The target is a nonstructural protein, or possibly one domain of it, from an unclassified member of the Microviridae. The site of interest combines a helix in the first half of its chain with a strand, a short helical stretch and a long loop near the C-terminus.

Target sequence: MKLSIFVVKDRATDVFGQPMFLVSSGQAVRSFTDEINRQAEDNQLYRHPDDFDLYELGEFENEEGSFTTFAPRLVTRGKDVSLTFIGKN

The starting design is a helical minibinder of 93 residues: SKETERILRRGEGINSTGREIVRLLREVIRALPGADVEGSKKIFAQLKDIQQKTRKLLRAAPDGDVEAILELIALIRSLMEQAEAREKALEAQ

Backbone model:
């Protein structure tokens, strides 16, 4: 079975977060969108959605124990899925 | 544009909510080039409403529709930027 690999990039620090291994991009997008819009003072994605983007990195095949990776592929921008973000111009 | 039309056609294929979102976006695309300052502000507000409808669609959609919905989301963002740019340009006159 192949699991897709997703990361959230913090554009302010230019660092990718810890990988998530999910069965579908829909799961990743929904989880990311929910976190971007979860109002909490300690939630940096909510407070700064323009700094965080969701990327796909490849797949992990669990029968072979192997990775197939590619250059990070932008899935969606945090600012695009935020309901509260107002553009900076 | 050809890319914009492709995105809109994919959106129409999702479900009745997708068809309504696309209908509203076509109205905005038609109205934006001739809008005055007040019209541009109204279009931006309409795009915010469409954005919220599209987020609700994303939350409910099957995995097979997610890519099409994300393209709609990016288009909506682009149109919001165009509406703001038009308002700003008209106010500078």
């Amino acid at each position: 079975m192949k699991l897709s690999i997703f990361v959230v990039k913090d554009r302010a620090t230019d660092v990718f977060g810890q990988p998530m291994f999910l069965v579908s991009s829909g799961q990743a997008v929904r989880s990311f969108t929910d976190e971007i819009n979860r109002q909490a003072e300690d939630n940096q994605l909510y407070r700064h959605p323009d700094d965080f983007d969701l990327y796909e990195l490849g797949e992990f095949e669990n029968e072979e124990g192997s990775f197939t990776t590619f250059a990070p592929r932008l899935v969606t921008r945090g600012k695009d899925v935020s309901l509260t973000f107002i553009g900076k111009n | 544009s050809k890319e914009t039309e492709r995105i809109l056609r994919r959106g129409e294929g999702i479900n009745s909510t997708g068809r309504e979102i696309v209908r509203l976006l076509r109205e905005v695309i038609r109205a934006l080039p001739g809008a005055d300052v007040e019209g541009s502000k109204k279009i931006f507000a309409q795009l915010k409403d469409i954005q919220q409808k599209t987020r609700k669609l994303l939350r409910a959609a099957p995995d097979g529709d997610v890519e099409a919905i994300l393209e709609l989301i990016a288009l909506i963002r682009s149109l919001m930027e165009q509406a703001e740019a038009r308002e700003k340009a008209l106010e500078a006159q």

Each variant is made from the best design so far, called the parent, and compared with it. All structures, and all judgments of whether a swap strengthens, weakens or preserves binding, are computed rather than measured.

## Variant 1: A74R

The predicted verdict on A74R is reduced binding. The swap replaces a methyl group on the binder's fourth helix with a long, positively charged side chain. Neither design can be placed reliably on the target, so no contact explains the loss, and the starting design remains the parent.

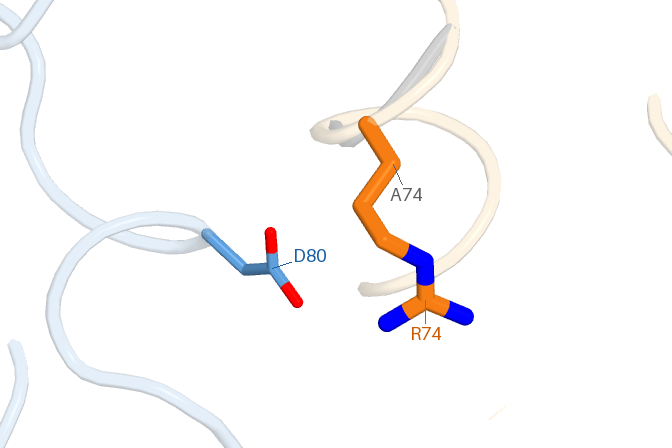
A74R near target Asp80, with the old binder laid onto the new pose; in the close-ups the old side chain is gray, the new one orange and target residues blue. Each close-up shows one of several predicted models, with close polar atoms joined by dashes; some don't hold up in repeat predictions, and the text doesn't count them.

## Variant 2: D63Y

In the model, D63Y seems to hurt binding. The fourth helix trades a negative charge for an aromatic ring, but the binding geometry is uncertain both before and after. Asp63 stays.

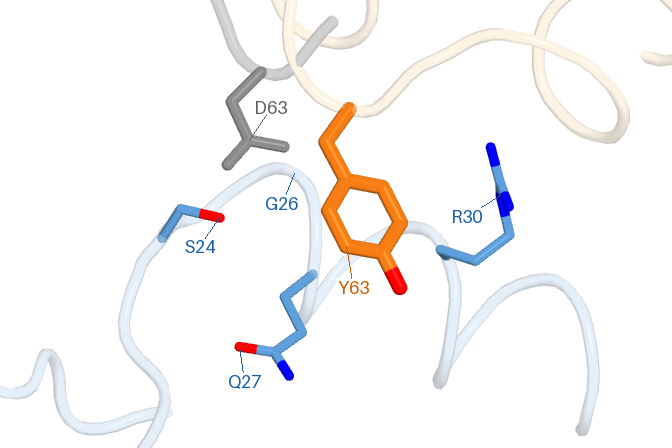
D63Y with target Ser24, Gly26, Gln27 and Arg30.

## Variant 3: A61S

With A61S, the complex is predicted to form less readily. The swap adds only a hydroxyl to a binder loop, and without a dependable pose its cost is unexplained. The parent keeps Ala61.

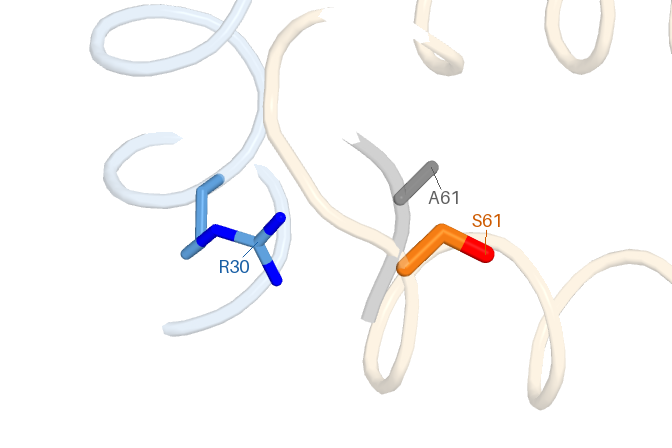
A61S beside target Arg30.

## Variant 4: R77E

R77E is expected to render the binder less potent than the parent. It reverses a charge on the fourth helix, though neither design docks clearly enough to identify a partner for that charge. Arg77 is retained.

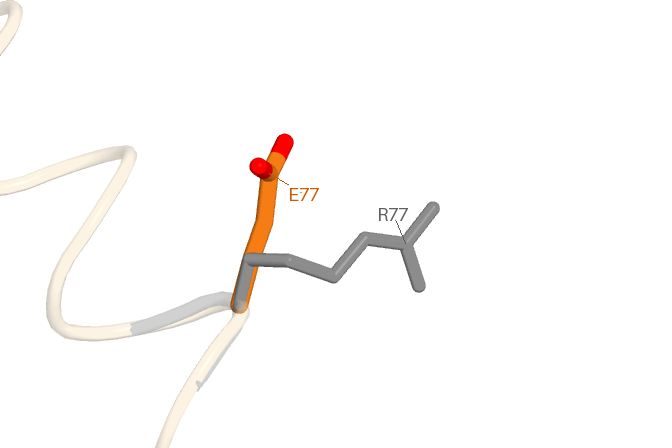
R77E, with the old binder laid onto the new pose and no target residue near enough to draw.

## Variant 5: K48L

The computed verdict on K48L is weaker binding. Leucine removes a charged hydrogen-bond donor from the binder's third helix. The arrangement of the complex is again unresolved, leaving the cause open and the parent unchanged.

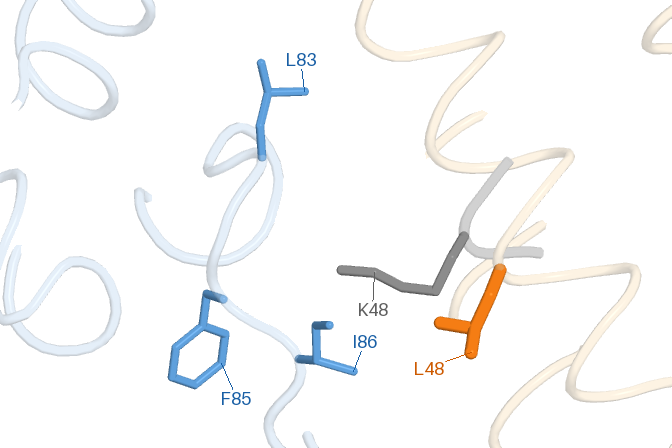
K48L with target Leu83, Phe85 and Ile86.

## Variant 6: R55V/L58I

R55V/L58I seems to help predicted binding greatly. Both swaps lie on the third helix, and the binder now takes a well-defined position on the target. Its Val55 rests against target Val81 and Leu83. Its Ile58 lies against Val29, Arg30 and Thr33 of the target helix and makes a backbone hydrogen bond to Arg30.

A compact nonpolar valine plausibly suits its aliphatic neighbors better than a charged arginine, while isoleucine, which branches closer to the backbone than leucine, may fit the helix surface more closely. The swaps arrive together, so neither can take the credit alone. This variant becomes the parent.

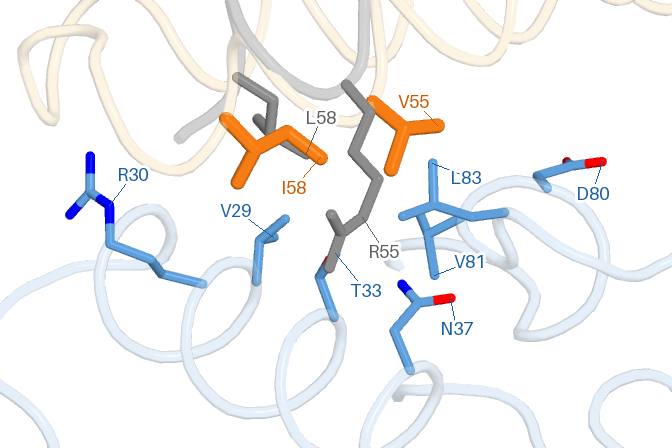
R55V/L58I with target Val29, Arg30, Thr33, Val81 and Leu83.

## Variant 7: I73F

With I73F, the modelled complex forms about as readily as before. Ile73, on the binder's fourth helix, lies against target Asp80, and the larger phenylalanine also reaches Val81. Other contacts shift: binder Val55 exchanges target Val81 for Thr33, binder Gln51 moves its hydrogen bond from the backbone of target Asp80 to that of Ser82, and binder Gln52 loses its bond to target Leu83. Gains and losses appear to cancel, and Ile73 stays.

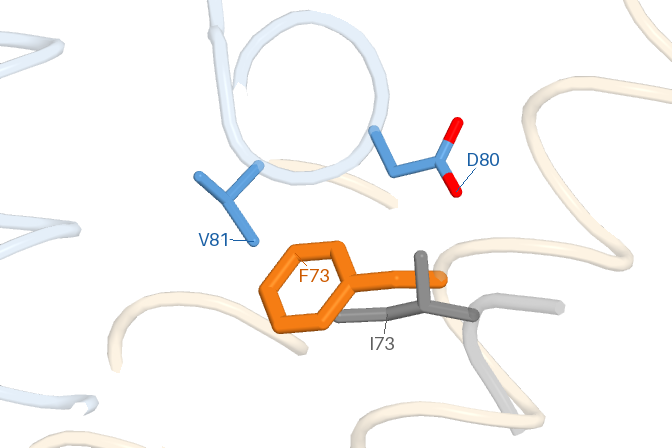
I73F with target Asp80 and Val81.

## Variant 8: V66G/E84Y

V66G/E84Y is predicted to leave the binder far less potent. On the fourth helix, Val66 covers target Gly26 and Val29, whereas glycine only grazes Gly26. Binder Tyr84 makes fuller contact with target Lys88 than the glutamate does, but hydrogen bonds to target Asp80 and Arg30 disappear elsewhere.

Glycine removes packing surface and tends to destabilize helices, which makes it a reasonable suspect, although the tyrosine may also contribute. Neither swap is kept.

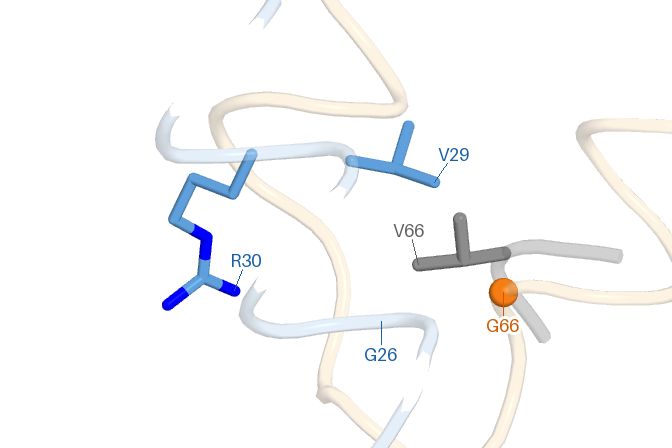
V66G with target Gly26, Val29 and Arg30.

## Variant 9: D63K/R77Y

The verdict on D63K/R77Y is a large fall in predicted binding. In the parent, Asp63 hydrogen-bonds to target Ser24 and forms a salt bridge with target Arg30. Lysine gives up both and brings its positive charge close to that arginine. Binder Arg77 pairs with target Asp80, despite lying near the like charge of target Lys79; tyrosine hydrogen-bonds to Lys79 but cannot replace the ion pair.

The loss of both salt bridges probably explains the fall, in unknown proportions. The parent stands.

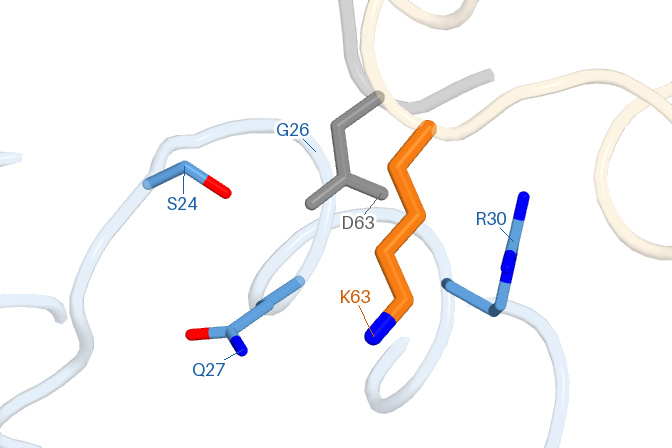
D63K with target Ser24, Gly26, Gln27 and Arg30.

## Variant 10: I73H

I73H appears to hurt binding in the model. Histidine keeps the contact with target Asp80 and adds a hydrogen bond to its backbone, but binder Gln51 loses its own bond to that backbone. Binder Ile58 also leaves target Arg30, and binder Asp63 releases target Ser24. The new hydrogen bond may thus merely displace an existing one while unsettling other contacts. The swap is dropped.

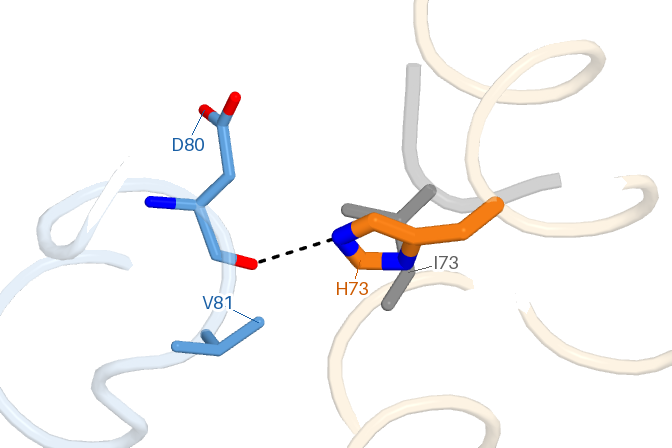
I73H with target Asp80 and Val81.

## Variant 11: L70R

After L70R, the complex is expected to form much less readily. Leu70, on the binder's fourth helix, spans Val29 of the target helix and Thr76 of the target strand. Arginine contacts only target Val75, and the binder also loses the bond from its Gln51 to target Asp80 and the contact of its Ile58 with target Thr33. A charged group seems poorly suited to this largely nonpolar junction. Leu70 remains.

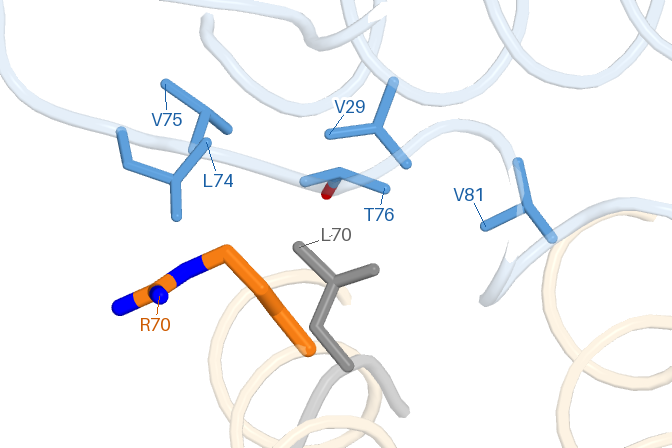
L70R with target Val29, Leu74, Val75, Thr76 and Val81.

## Variant 12: A61L/D63L

By computation, A61L/D63L may render the binder less potent. Binder position 61 bonds to target Arg30 through its backbone, and leucine preserves that bond. Binder Leu63 lies against target Gly26, Gln27 and Arg30 but forfeits the aspartate's hydrogen bond and salt bridge. Nonpolar contact is probably a poor substitute for those interactions, though a cost from Leu61 cannot be excluded. Both swaps are set aside.

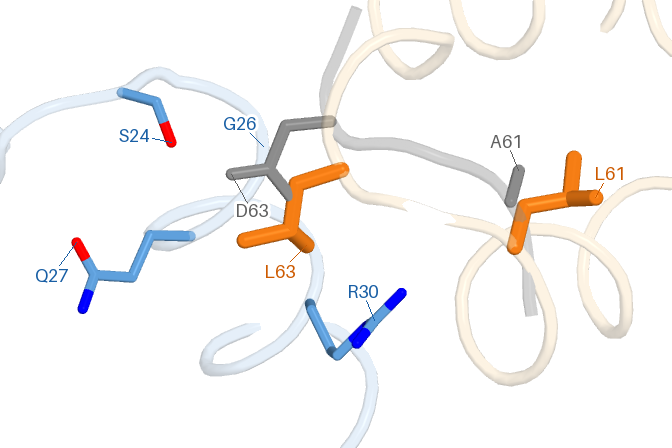
A61L/D63L with target Ser24, Gly26, Gln27 and Arg30.

## Variant 13: R59Y

The predicted verdict on R59Y is improved binding. Arg59, on the binder's third helix, forms a salt bridge with target Asp34. Tyrosine instead lies along target Arg30, Thr33 and Asp34, hydrogen-bonding to both the side chain and the backbone of Asp34. Elsewhere, binder Phe44, Gln51 and Leu70 gain contacts with target Ile86, Ser82 and Val75, respectively, while the binder's backbone bonds to target Arg30 lapse and its Ile58 leaves target Thr33.

A salt bridge can apparently be spared when its replacement supplies a broad packing surface and still satisfies the polar partner. This variant becomes the parent, carrying Val55, Ile58 and Tyr59.

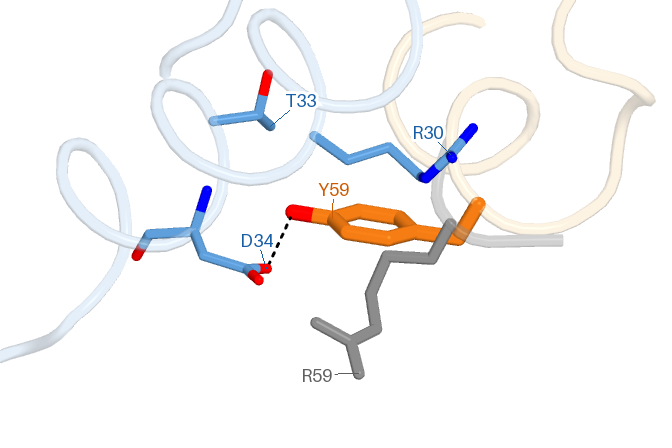
R59Y with target Arg30, Thr33 and Asp34.

## Variant 14: I58Q/I73H

I58Q/I73H seems to hurt computed binding severely. Binder Gln58 still touches target Val29 and gains a hydrogen bond to Thr33, but loses the isoleucine's packing against Arg30. Binder His73 bonds to the backbone of target Asp80 and shifts its packing to Val81.

Histidine alone is unfavorable in the earlier parent. The larger loss here suggests an added cost from a polar residue at 58, although the different parents make that inference tentative. Neither swap is carried forward.

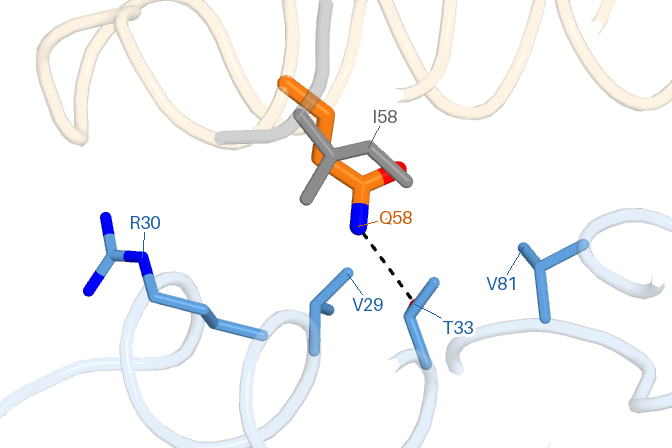
I58Q with target Val29, Arg30, Thr33 and Val81.

## Variant 15: I73K/E84Y

With I73K/E84Y, the complex is predicted to form far less readily. Binder Lys73 touches target Asp80 and Val81 and bonds to the Asp80 backbone, which binder Gln51 again releases. The parent's Glu84 rests on target Lys88 and bonds to the backbone of Asn89, whereas tyrosine finds no lasting partner. Binder Phe44 and Lys48 also lose contacts with target Ile86 and Phe85, respectively.

The hold on the target's terminal loop appears to loosen, but the blame cannot be assigned to one swap. The parent is unchanged.

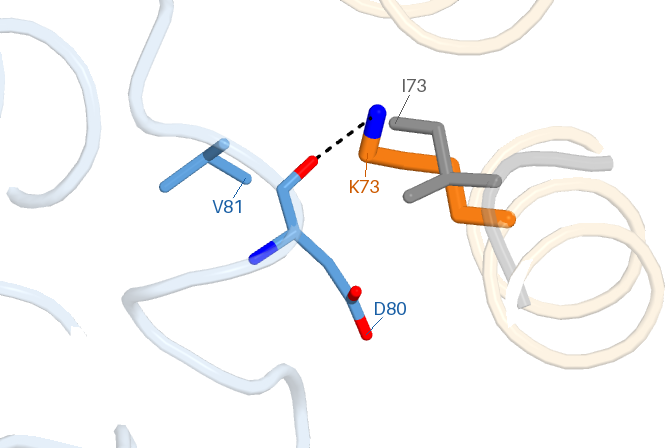
I73K with target Asp80 and Val81.

## Variant 16: Q51N

Q51N is expected to make the binder much less potent. From the third helix, Gln51 hydrogen-bonds to the backbone of target Asp80 and Ser82. Asparagine maintains no contact with the target, and binder Lys48, Tyr59 and Leu70 lose interactions as well. The amide is the same but the side chain is one methylene shorter, so insufficient reach is the likely cause. Gln51 is retained.

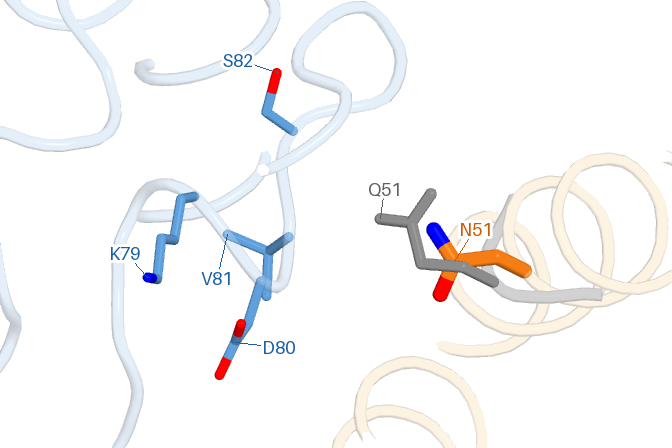
Q51N with target Lys79, Asp80, Val81 and Ser82.

## Variant 17: I58F

The computed verdict on I58F is sharply reduced binding. Phenylalanine keeps the contact with target Val29 but exchanges packing against Arg30 for a backbone hydrogen bond. Binder Tyr59 also leaves that arginine, and binder Gln51 loses its bonds to the target backbone. The ring may be too bulky to let the third helix seat closely, so Ile58 stays.

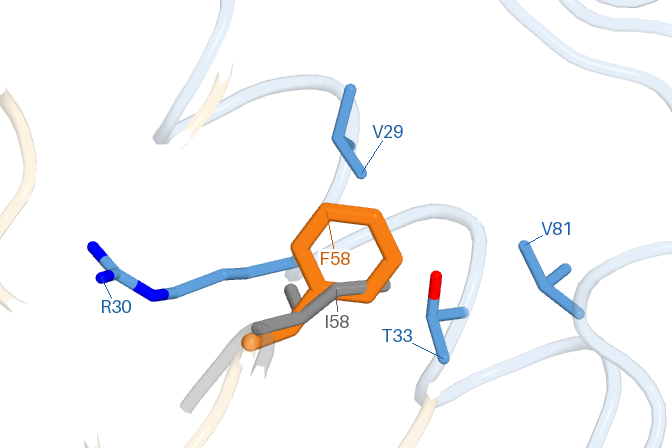
I58F with target Val29, Arg30, Thr33 and Val81.

## Variant 18: I73L

I73L seems to help predicted binding. Isoleucine lies against target Asp80, while leucine only brushes Asp80 and Val81, so the contacts do not explain the gain. Leucine's greater preference for helices is one possible contribution. The swap is kept.

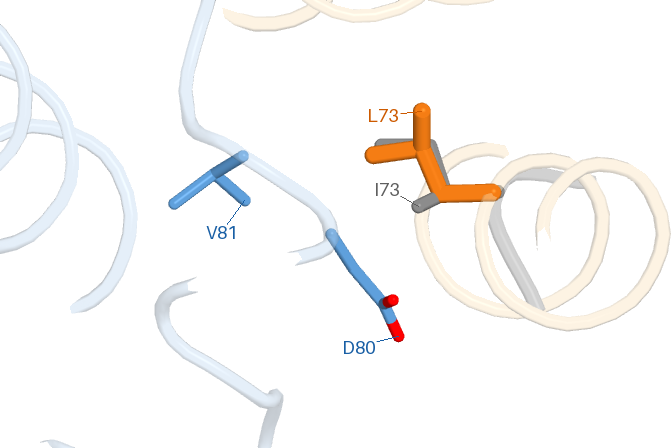
I73L with target Asp80 and Val81.

## The resulting design and its interface

The best design is variant 18, which carries R55V/L58I/R59Y/I73L. It has a confidently modelled interface and is predicted to bind far better than the starting design.

Final sequence: SKETERILRRGEGINSTGREIVRLLREVIRALPGADVEGSKKIFAQLKDIQQKTVKLIYAAPDGDVEAILELLALIRSLMEQAEAREKALEAQ

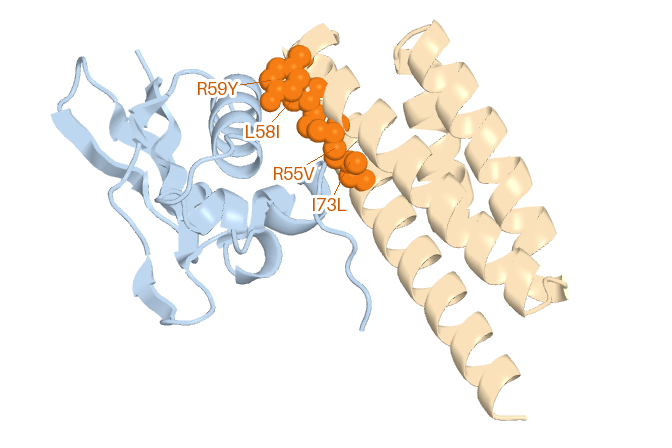
The whole final complex, with the target pale blue, the binder pale orange and side chains that differ from the start as orange spheres.

The predictions favor a binder whose third and fourth helices present a center of moderately sized aliphatic side chains. Binder Val55 meets target Val81 and Leu83, while binder Ile58, Val66 and Leu70 gather around target Val29. Beside them, tyrosine at binder position 59 combines packing with hydrogen bonds to target Asp34. Leucine is the best residue tried at 73, despite its light contact.

Around this center, the favored polar residues have the length and charge to match their partners. Binder Gln51 reaches the backbone of target Asp80 and Ser82, and binder Asp63 and Arg77 pair with target Arg30 and Asp80, respectively. Binder Phe44, Lys48, Gln52 and Glu84 line the target's terminal loop, although their separate contributions are less well established.

The predictions disfavor a shorter amide at binder position 51, a bulky ring at 58, arginine at 70 and histidine at 73. Every variant that replaces the binder's Asp63 or Arg77 also fares worse. Glycine at 66, glutamine at 58, lysine at 73 and tyrosine at 84 are suspect, though only on the evidence of paired swaps.